# Nanobody mutations at the surface of an Amedibacillus dolichus sortase

A tryptophan on a loop near the start of the chain is the landmark of this site on the sortase from Amedibacillus dolichus. The rest of the site spans strands, loops and short helical stretches.

Target sequence: MNVILHWKKGDLFYIHVLDEIYAYKVDQIDIILPDEISLYLQTEADKDWITLMTCMPYGVNTHRLLVRGERTL

Starting nanobody (VHH): QWQLVESGGGLVQAGGSLRLSCTASGRIDSIYSTGWYRQTAGNEREWVAYINSRGRTKYADSVKGRFTISRDNAKNTVYLQMNSLKPEDTAVYYCAAYLLLGYSSPYYVFRDSWGQGTPVTVSS

Computed backbone of the complex, before any changes:
Amino acid sequence: MNVILHWKKGDLFYIHVLDEIYAYKVDQIDIILPDEISLYLQTEADKDWITLMTCMPYGVNTHRLLVRGERTL
Amino acid sequence: QWQLVESGGGLVQAGGSLRLSCTASGRIDSIYSTGWYRQTAGNEREWVAYINSRGRTKYADSVKGRFTISRDNAKNTVYLQMNSLKPEDTAVYYCAAYLLLGYSSPYYVFRDSWGQGTPVTVSS
């Protein structure tokens, strides 16, 4: 499964909550160390943002991929 | 709805102590990581302390040795213990966190959130 490394700004992802679907448009992509997360907390945190996080590289897991999207629909 | 609520602020004399709390509520699985920030009027928010999901902590130089961040996962709460307070610590204190909402393979799904702030005044 190698889908997760091809994100770019403007891509869409969808979050399913109960029987509703919410679309999010990617506006920020970061690869960070686990201890760096506080540097990526945003000052404008009143927005409707969702961040997807996974370990990378696959199987080694030394870093975190953060893909942030803002609700678009 | 997902919320962070700070509490524990107030008025204290220099040299005193306060413990701030940051509690997450709503449809969340857990608090992943949390930072405390503070802000005085007319200035940018200043980072104060951070705790990650495994309990590792970091502190700004201005508070090292005086402030301690900790977490209670069962209560979805993060604390900031502030000792040896100085007038310079006067500010509105905010917590900010990644709140774990769930897992959608291979991604953990987070919402970053900020509390509304709790004022702390340290009098001389």

None of these nanobodies has been made or assayed, so every structure and effect on binding is a prediction. Numbering is sequential along each chain and follows no antibody scheme.

In the starting model, the binder's CDR3 loop runs along the target strand carrying Thr51 to Thr54, while CDR2 meets target Asp35 and Ser38. All mutations are in the binder, and each mutant is built on and compared with the current lead, initially the starting design.

## 1. Ser104 to Gln and Phe110 to Leu

Ser104 has no persistent target contact, while Phe110 lies against target Thr51 and Met53 and pairs its backbone with that of Thr51. The mutant outperforms the start in silico and becomes the current lead.

Leu110 keeps those contacts. Gln104 touches target Ile15 and hydrogen-bonds to the backbone of Tyr14 and His16. Binder Val109 shifts from target Leu52 to Ile15 and Ile50, and binder Arg111 gains a bond to the backbone of target Trp49. Glutamine's longer reach plausibly helps, though neither mutation is isolated.

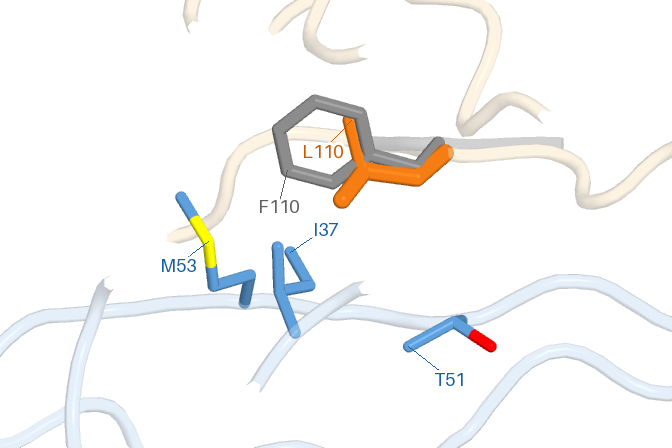
Phe110 to Leu beside target Ile37, Thr51 and Met53, with the old side chain gray, the new one orange and the target's residues blue. These views use one predicted model apiece and draw its polar contacts as dashes; the text follows the consensus of the predictions, so the two can differ.

## 2. Tyr107 to Phe and Arg111 to Glu

Tyr107 hydrogen-bonds to target Trp7 and nestles among Trp7, Leu52, Met53 and Thr54. Arg111 forms a salt bridge with target Asp48, bonds to the Trp49 backbone and touches Ile50. In silico, the pair underperforms by a wide margin.

The binder cannot be placed reliably, so its new contacts are unknown. Phenylalanine lacks the bonding hydroxyl, and glutamate would face a like charge; either could be costly.

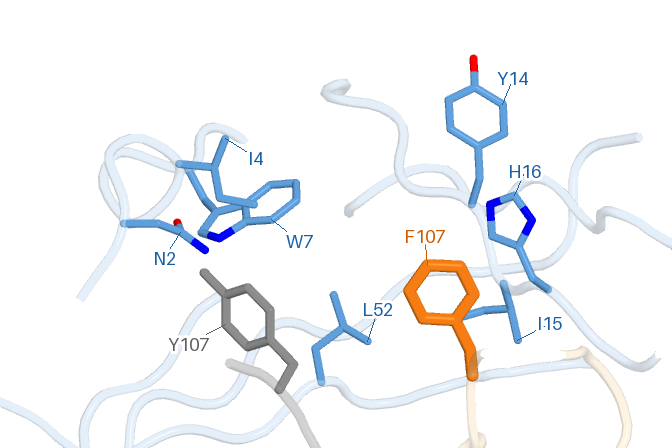
Tyr107 to Phe, overlaid on the lead's pose, with target Ile4, Trp7 and Leu52.

## 3. Arg111 to His

This time the arginine that pairs with target Asp48 changes alone. The mutant heavily underperforms the current lead in silico, with no trustworthy arrangement on the target. Histidine is shorter and mostly uncharged, so it probably cannot sustain the salt bridge.

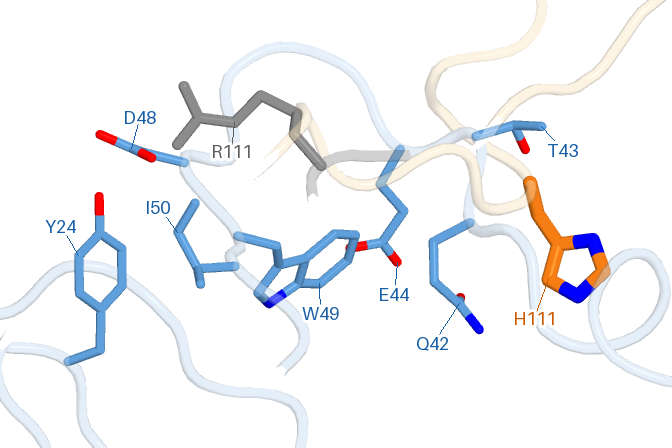
Arg111 to His, overlaid on the lead's pose, with target Asp48, Trp49 and Ile50.

## 4. Tyr107 to Asp and Arg111 to Asn

Small polar residues replace the ring beside target Trp7 and the positive charge beside target Asp48. The result is severe underperformance in silico, and no dependable complex emerges. Lost packing and lost charge pairing may both contribute.

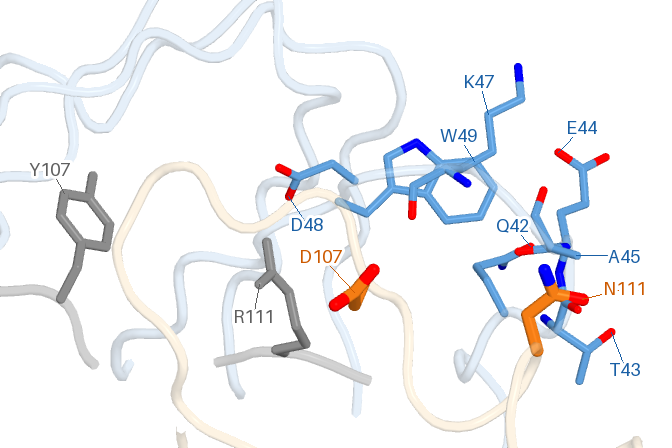
Tyr107 to Asp and Arg111 to Asn, superimposed on the lead's pose, with target Lys47, Asp48 and Trp49.

## 5. Ser33 to Asn and Arg111 to Gly

Ser33, in CDR1, only grazes target Ile37, whereas Arg111 engages target Asp48, Trp49 and Ile50. This mutant greatly underperforms in silico, and its placement is uncertain. Removing the arginine side chain is the likelier cause, given mutant 3, although Asn33 may play a part.

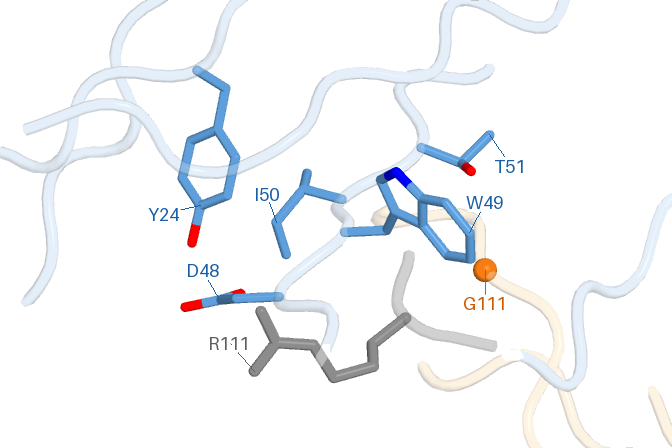
Arg111 to Gly, set on the lead's pose, with target Asp48, Trp49 and Ile50.

## 6. Val109 to Tyr

Val109 sits in CDR3 against the hydrophobic side chains of target Ile15 and Ile50. With tyrosine there, the design underperforms sharply in silico. No reliable geometry is available, but a space that suits valine may be too tight for a large ring with a polar tip.

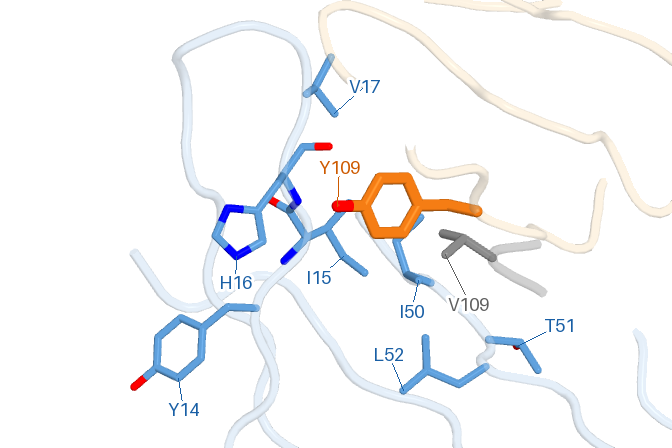
Val109 to Tyr, overlaid on the lead's pose, with target Ile15, Ile50 and Leu52.

## 7. Tyr107 to Asn

The only change is to the tyrosine that spans target Trp7 and Leu52 through Thr54. In silico the mutant falls far short of the current lead, finding no convincing position. Asparagine can form hydrogen bonds, but it presumably offers too little nonpolar surface for this patch.

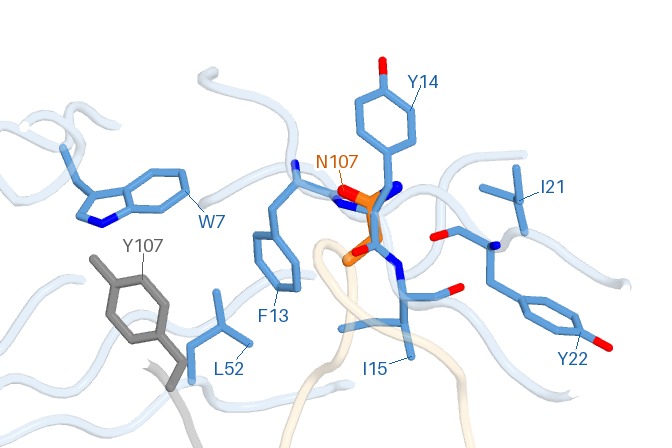
Tyr107 to Asn, set on the lead's pose, with target Trp7, Ile15 and Leu52.

## 8. Ser105 to Asp and Tyr107 to Asp

Ser105 makes no lasting target contact, while Tyr107 rests against target Trp7 and the nearby strand. The double mutant underperforms badly in silico, leaving the complex unresolved. A carboxylate should suit the hydrophobic surroundings of position 107 poorly; the separate effect of Asp105 is unknown.

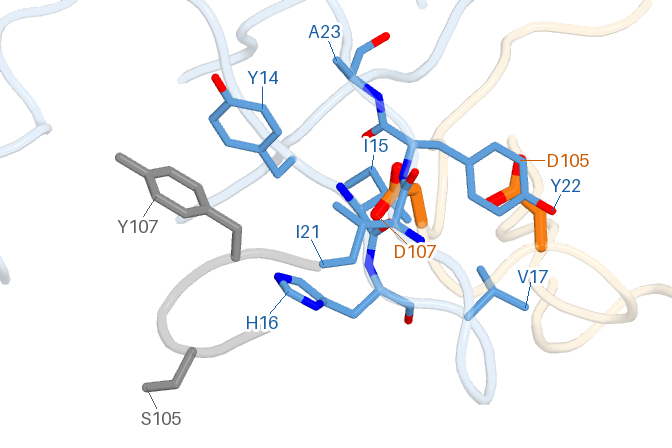
Ser105 to Asp and Tyr107 to Asp, superimposed on the lead's pose, with target Tyr14, Ile15 and His16.

## 9. Gln104 to Tyr and Tyr108 to Asp

Gln104 bonds to the target backbone at Tyr14 and His16. Tyr108 leans on target Met53 and pairs with its backbone. Together the mutations underperform by a large margin in silico, and no credible pose results. Tyrosine may fail to reproduce the amide's bonds, and aspartate is a poor neighbor for methionine, but the effects cannot be separated.

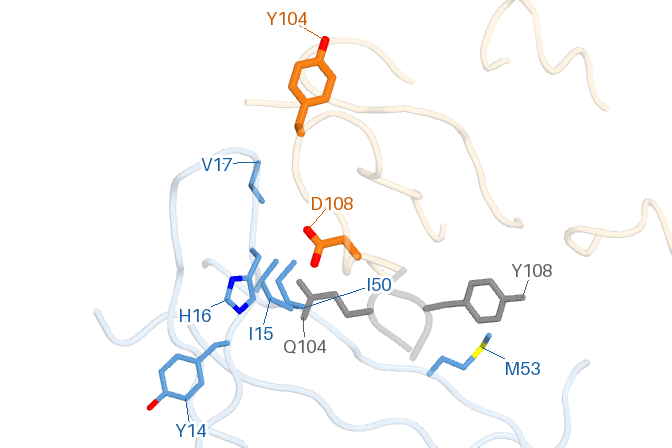
Gln104 to Tyr and Tyr108 to Asp, overlaid on the lead's pose, with target Tyr14, His16 and Met53.

## 10. Lys58 to Ser and Tyr107 to Ala

Lys58, in CDR2, has no consistent partner on the target, while Tyr107 contacts target Trp7 and Leu52 through Thr54. The mutant strongly underperforms in silico and cannot be positioned with confidence. Trimming the ring to a methyl group seems the more probable cause.

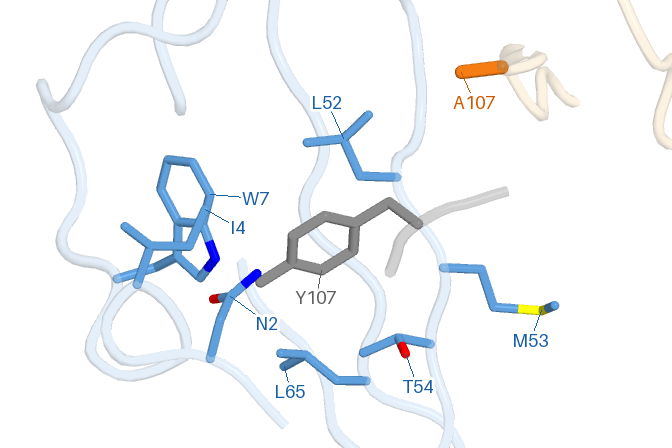
Tyr107 to Ala, set on the lead's pose, with target Trp7, Leu52, Met53 and Thr54.

## 11. Arg111 to Tyr

A neutral aromatic replaces the binder's salt-bridge partner for target Asp48. Underperformance in silico is large, and the binding geometry is undetermined. Taken with the histidine mutant, this suggests that bulk and hydrogen bonding cannot substitute for a long, positively charged side chain.

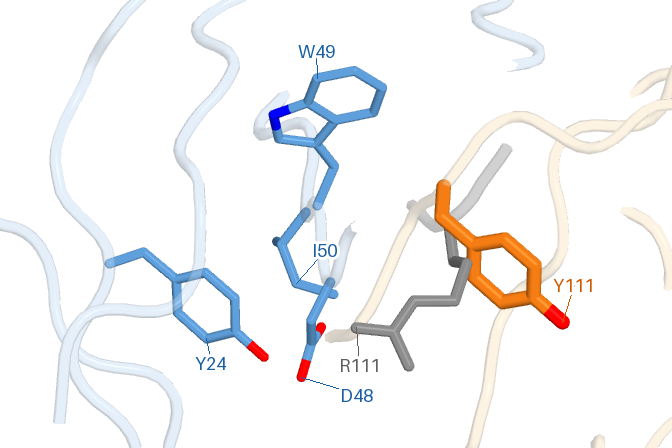
Arg111 to Tyr, overlaid on the lead's pose, with target Tyr24, Asp48, Trp49 and Ile50.

## 12. Tyr107 to Val

A small branched hydrophobe takes the place of the ring that meets target Trp7, Leu52, Met53 and Thr54. The mutant underperforms in silico, though less severely than the others altered here, and mutant 1 remains the current lead.

Val107 reaches only target Leu52. Binder Val109 also picks up that leucine, but binder Gln104 loses its hold on target Tyr14 through His16. Nonpolar character apparently preserves part of the fit, while the full tyrosine may also steady the neighboring loop.

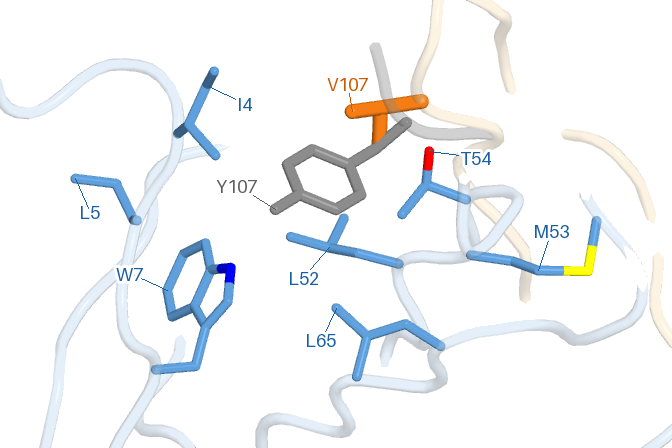
Tyr107 to Val with target Trp7, Leu52, Met53 and Thr54.

## 13. Asp112 to Leu

Asp112, late in CDR3, touches target Leu41 and Gln42 and hydrogen-bonds to the Gln42 backbone. Leucine outperforms it in silico, making this mutant the current lead.

Leu112 contacts only target Leu41. Binder Tyr98 loses its bond to the backbone of target Tyr40, and binder Trp114 loses touch with target Thr43. These losses do not explain the gain; possibly Leu41 is better matched by a nonpolar neighbor than by a partly buried charge.

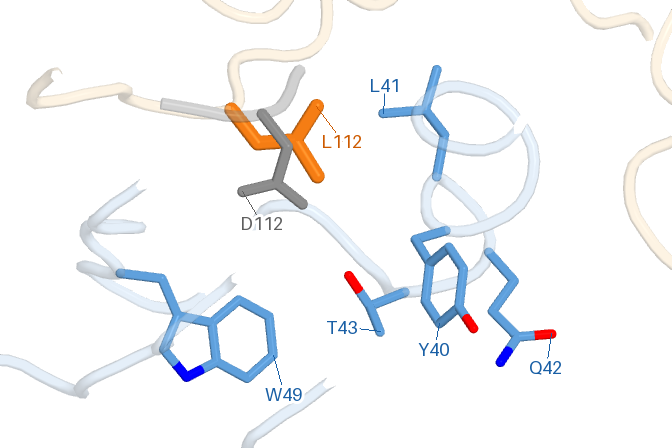
Asp112 to Leu with target Tyr40, Leu41 and Gln42.

## 14. Ala96 to Asn and Tyr98 to Asn

At the start of CDR3, Ala96 brushes target Leu41 and Tyr98 rests on target Ile37. This mutant underperforms the current lead in silico and is set aside.

Asn96 has no stable contact, and Asn98 only skims Ile37. Poorer coverage of these hydrophobic target residues is a reasonable explanation, with either mutation potentially responsible.

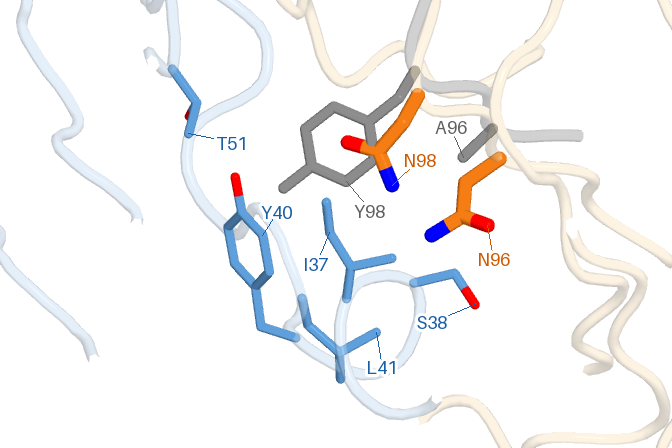
Ala96 to Asn and Tyr98 to Asn with target Ile37, Tyr40 and Leu41.

## 15. Pro106 to Ile and Leu112 to Phe

Pro106 hydrogen-bonds through its backbone to target Thr54, and Leu112 touches target Leu41. In silico the combination outperforms the current lead and takes its place.

Ile106 keeps the backbone bond and adds packing against Thr54, while Phe112 covers target Gln42 as well as Leu41. Binder Tyr98 regains its bond to target Tyr40, although binder Tyr50 loses contact with target Ile37. The larger nonpolar side chains probably fill the interface better, but neither can be credited alone.

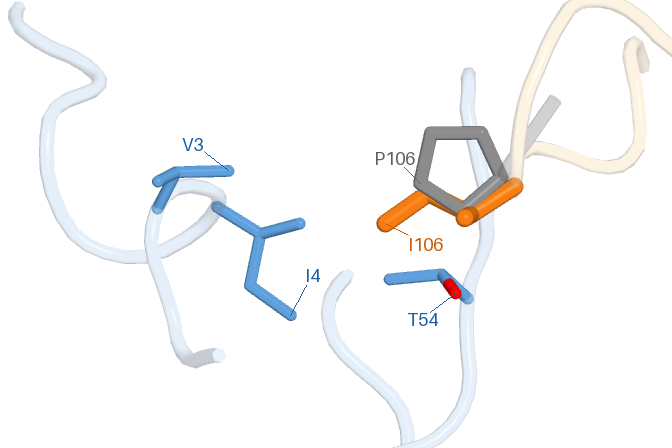
Pro106 to Ile with target Val3, Ile4 and Thr54.

## 16. Leu101 to Pro and Leu110 to Ile

Leu101 has only glancing contact with target Ile50. Leu110 pairs with the backbone of target Thr51 and lies against that residue and Met53. The mutant underperforms drastically in silico, with no well-defined complex. Proline could distort CDR3, or isoleucine's branch near the backbone could crowd the strand pairing.

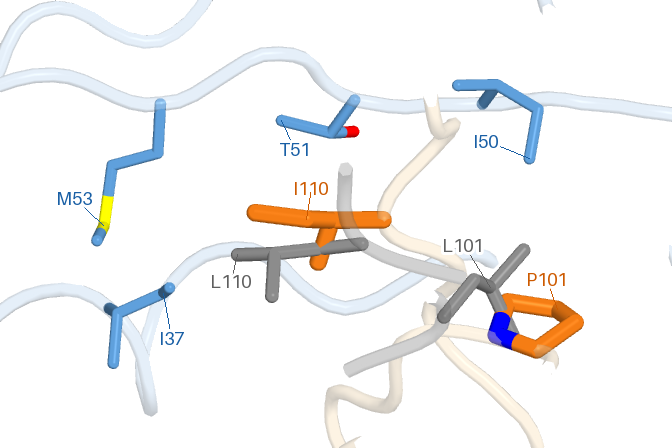
Leu101 to Pro and Leu110 to Ile, superimposed on the lead's pose, with target Ile50, Thr51 and Met53.

## 17. Ile106 to Pro and Arg111 to Tyr

Ile106 contacts target Thr54, while Arg111 holds target Asp48 and the Trp49 backbone. In silico this mutant greatly underperforms the current lead, and its contacts cannot be assigned. Earlier leads accommodate Pro106, whereas Tyr111 alone is damaging in mutant 11, so the lost arginine probably dominates.

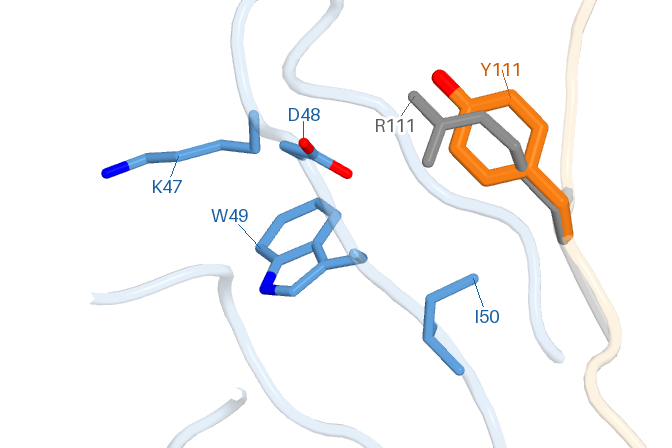
Arg111 to Tyr, set on the lead's pose, with target Lys47, Asp48, Trp49 and Ile50.

## The best design and what the predictions favor

Mutant 15 ranks highest, carrying Ser104 to Gln, Pro106 to Ile, Phe110 to Leu and Asp112 to Phe relative to the start. It far outperforms the starting design in silico, and its interface is predicted with moderate confidence.

Final sequence: QWQLVESGGGLVQAGGSLRLSCTASGRIDSIYSTGWYRQTAGNEREWVAYINSRGRTKYADSVKGRFTISRDNAKNTVYLQMNSLKPEDTAVYYCAAYLLLGYQSIYYVLRFSWGQGTPVTVSS

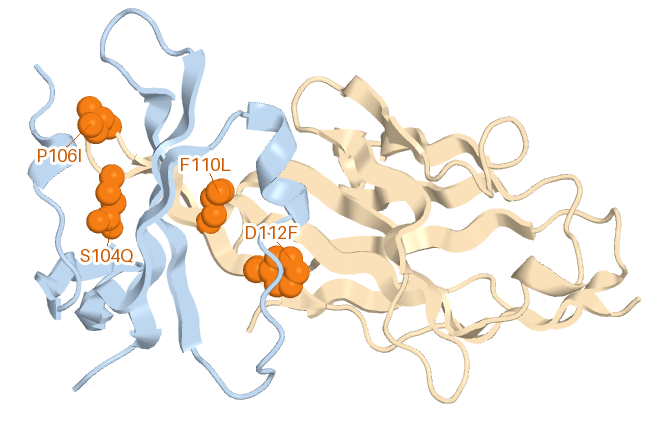
The whole final complex, with the target pale blue, the binder pale orange and the side chains that differ from the start as orange spheres.

The predictions favor a CDR3 that pairs its backbone with target Thr51 and Met53, through binder positions 110 and 108, and has an anchor on each side. One is Tyr107, whose ring meets a largely hydrophobic patch and which hydrogen-bonds to target Trp7. The other is Arg111, which brings a long, positive side chain to target Asp48. Every mutant that replaces either underperforms, including those with no other change. Between the anchors, compact Val109 suits target Ile15 and Ile50 much better than tyrosine does.

Beside target Leu41, the predictions prefer a hydrophobic residue to aspartate at binder position 112. Leucine shows this on its own, while phenylalanine is supported only in combination. The same caution applies to the binder's Gln104, which offers an amide to the target backbone, and to its nonpolar Ile106 and Leu110. Binder Asn52 and Arg56 engage target Asp35, and framework Tyr37 and Trp114 flank target Leu41, but no mutant probes their importance.

The clearest things to avoid, for predicted binding, are a small side chain at 107, especially a polar one, loss of the arginine at 111, and a bulky ring at 109. Paired mutations argue more tentatively against swapping binder Tyr98 or Tyr108 for short polar residues, and against combining proline at 101 with isoleucine at 110.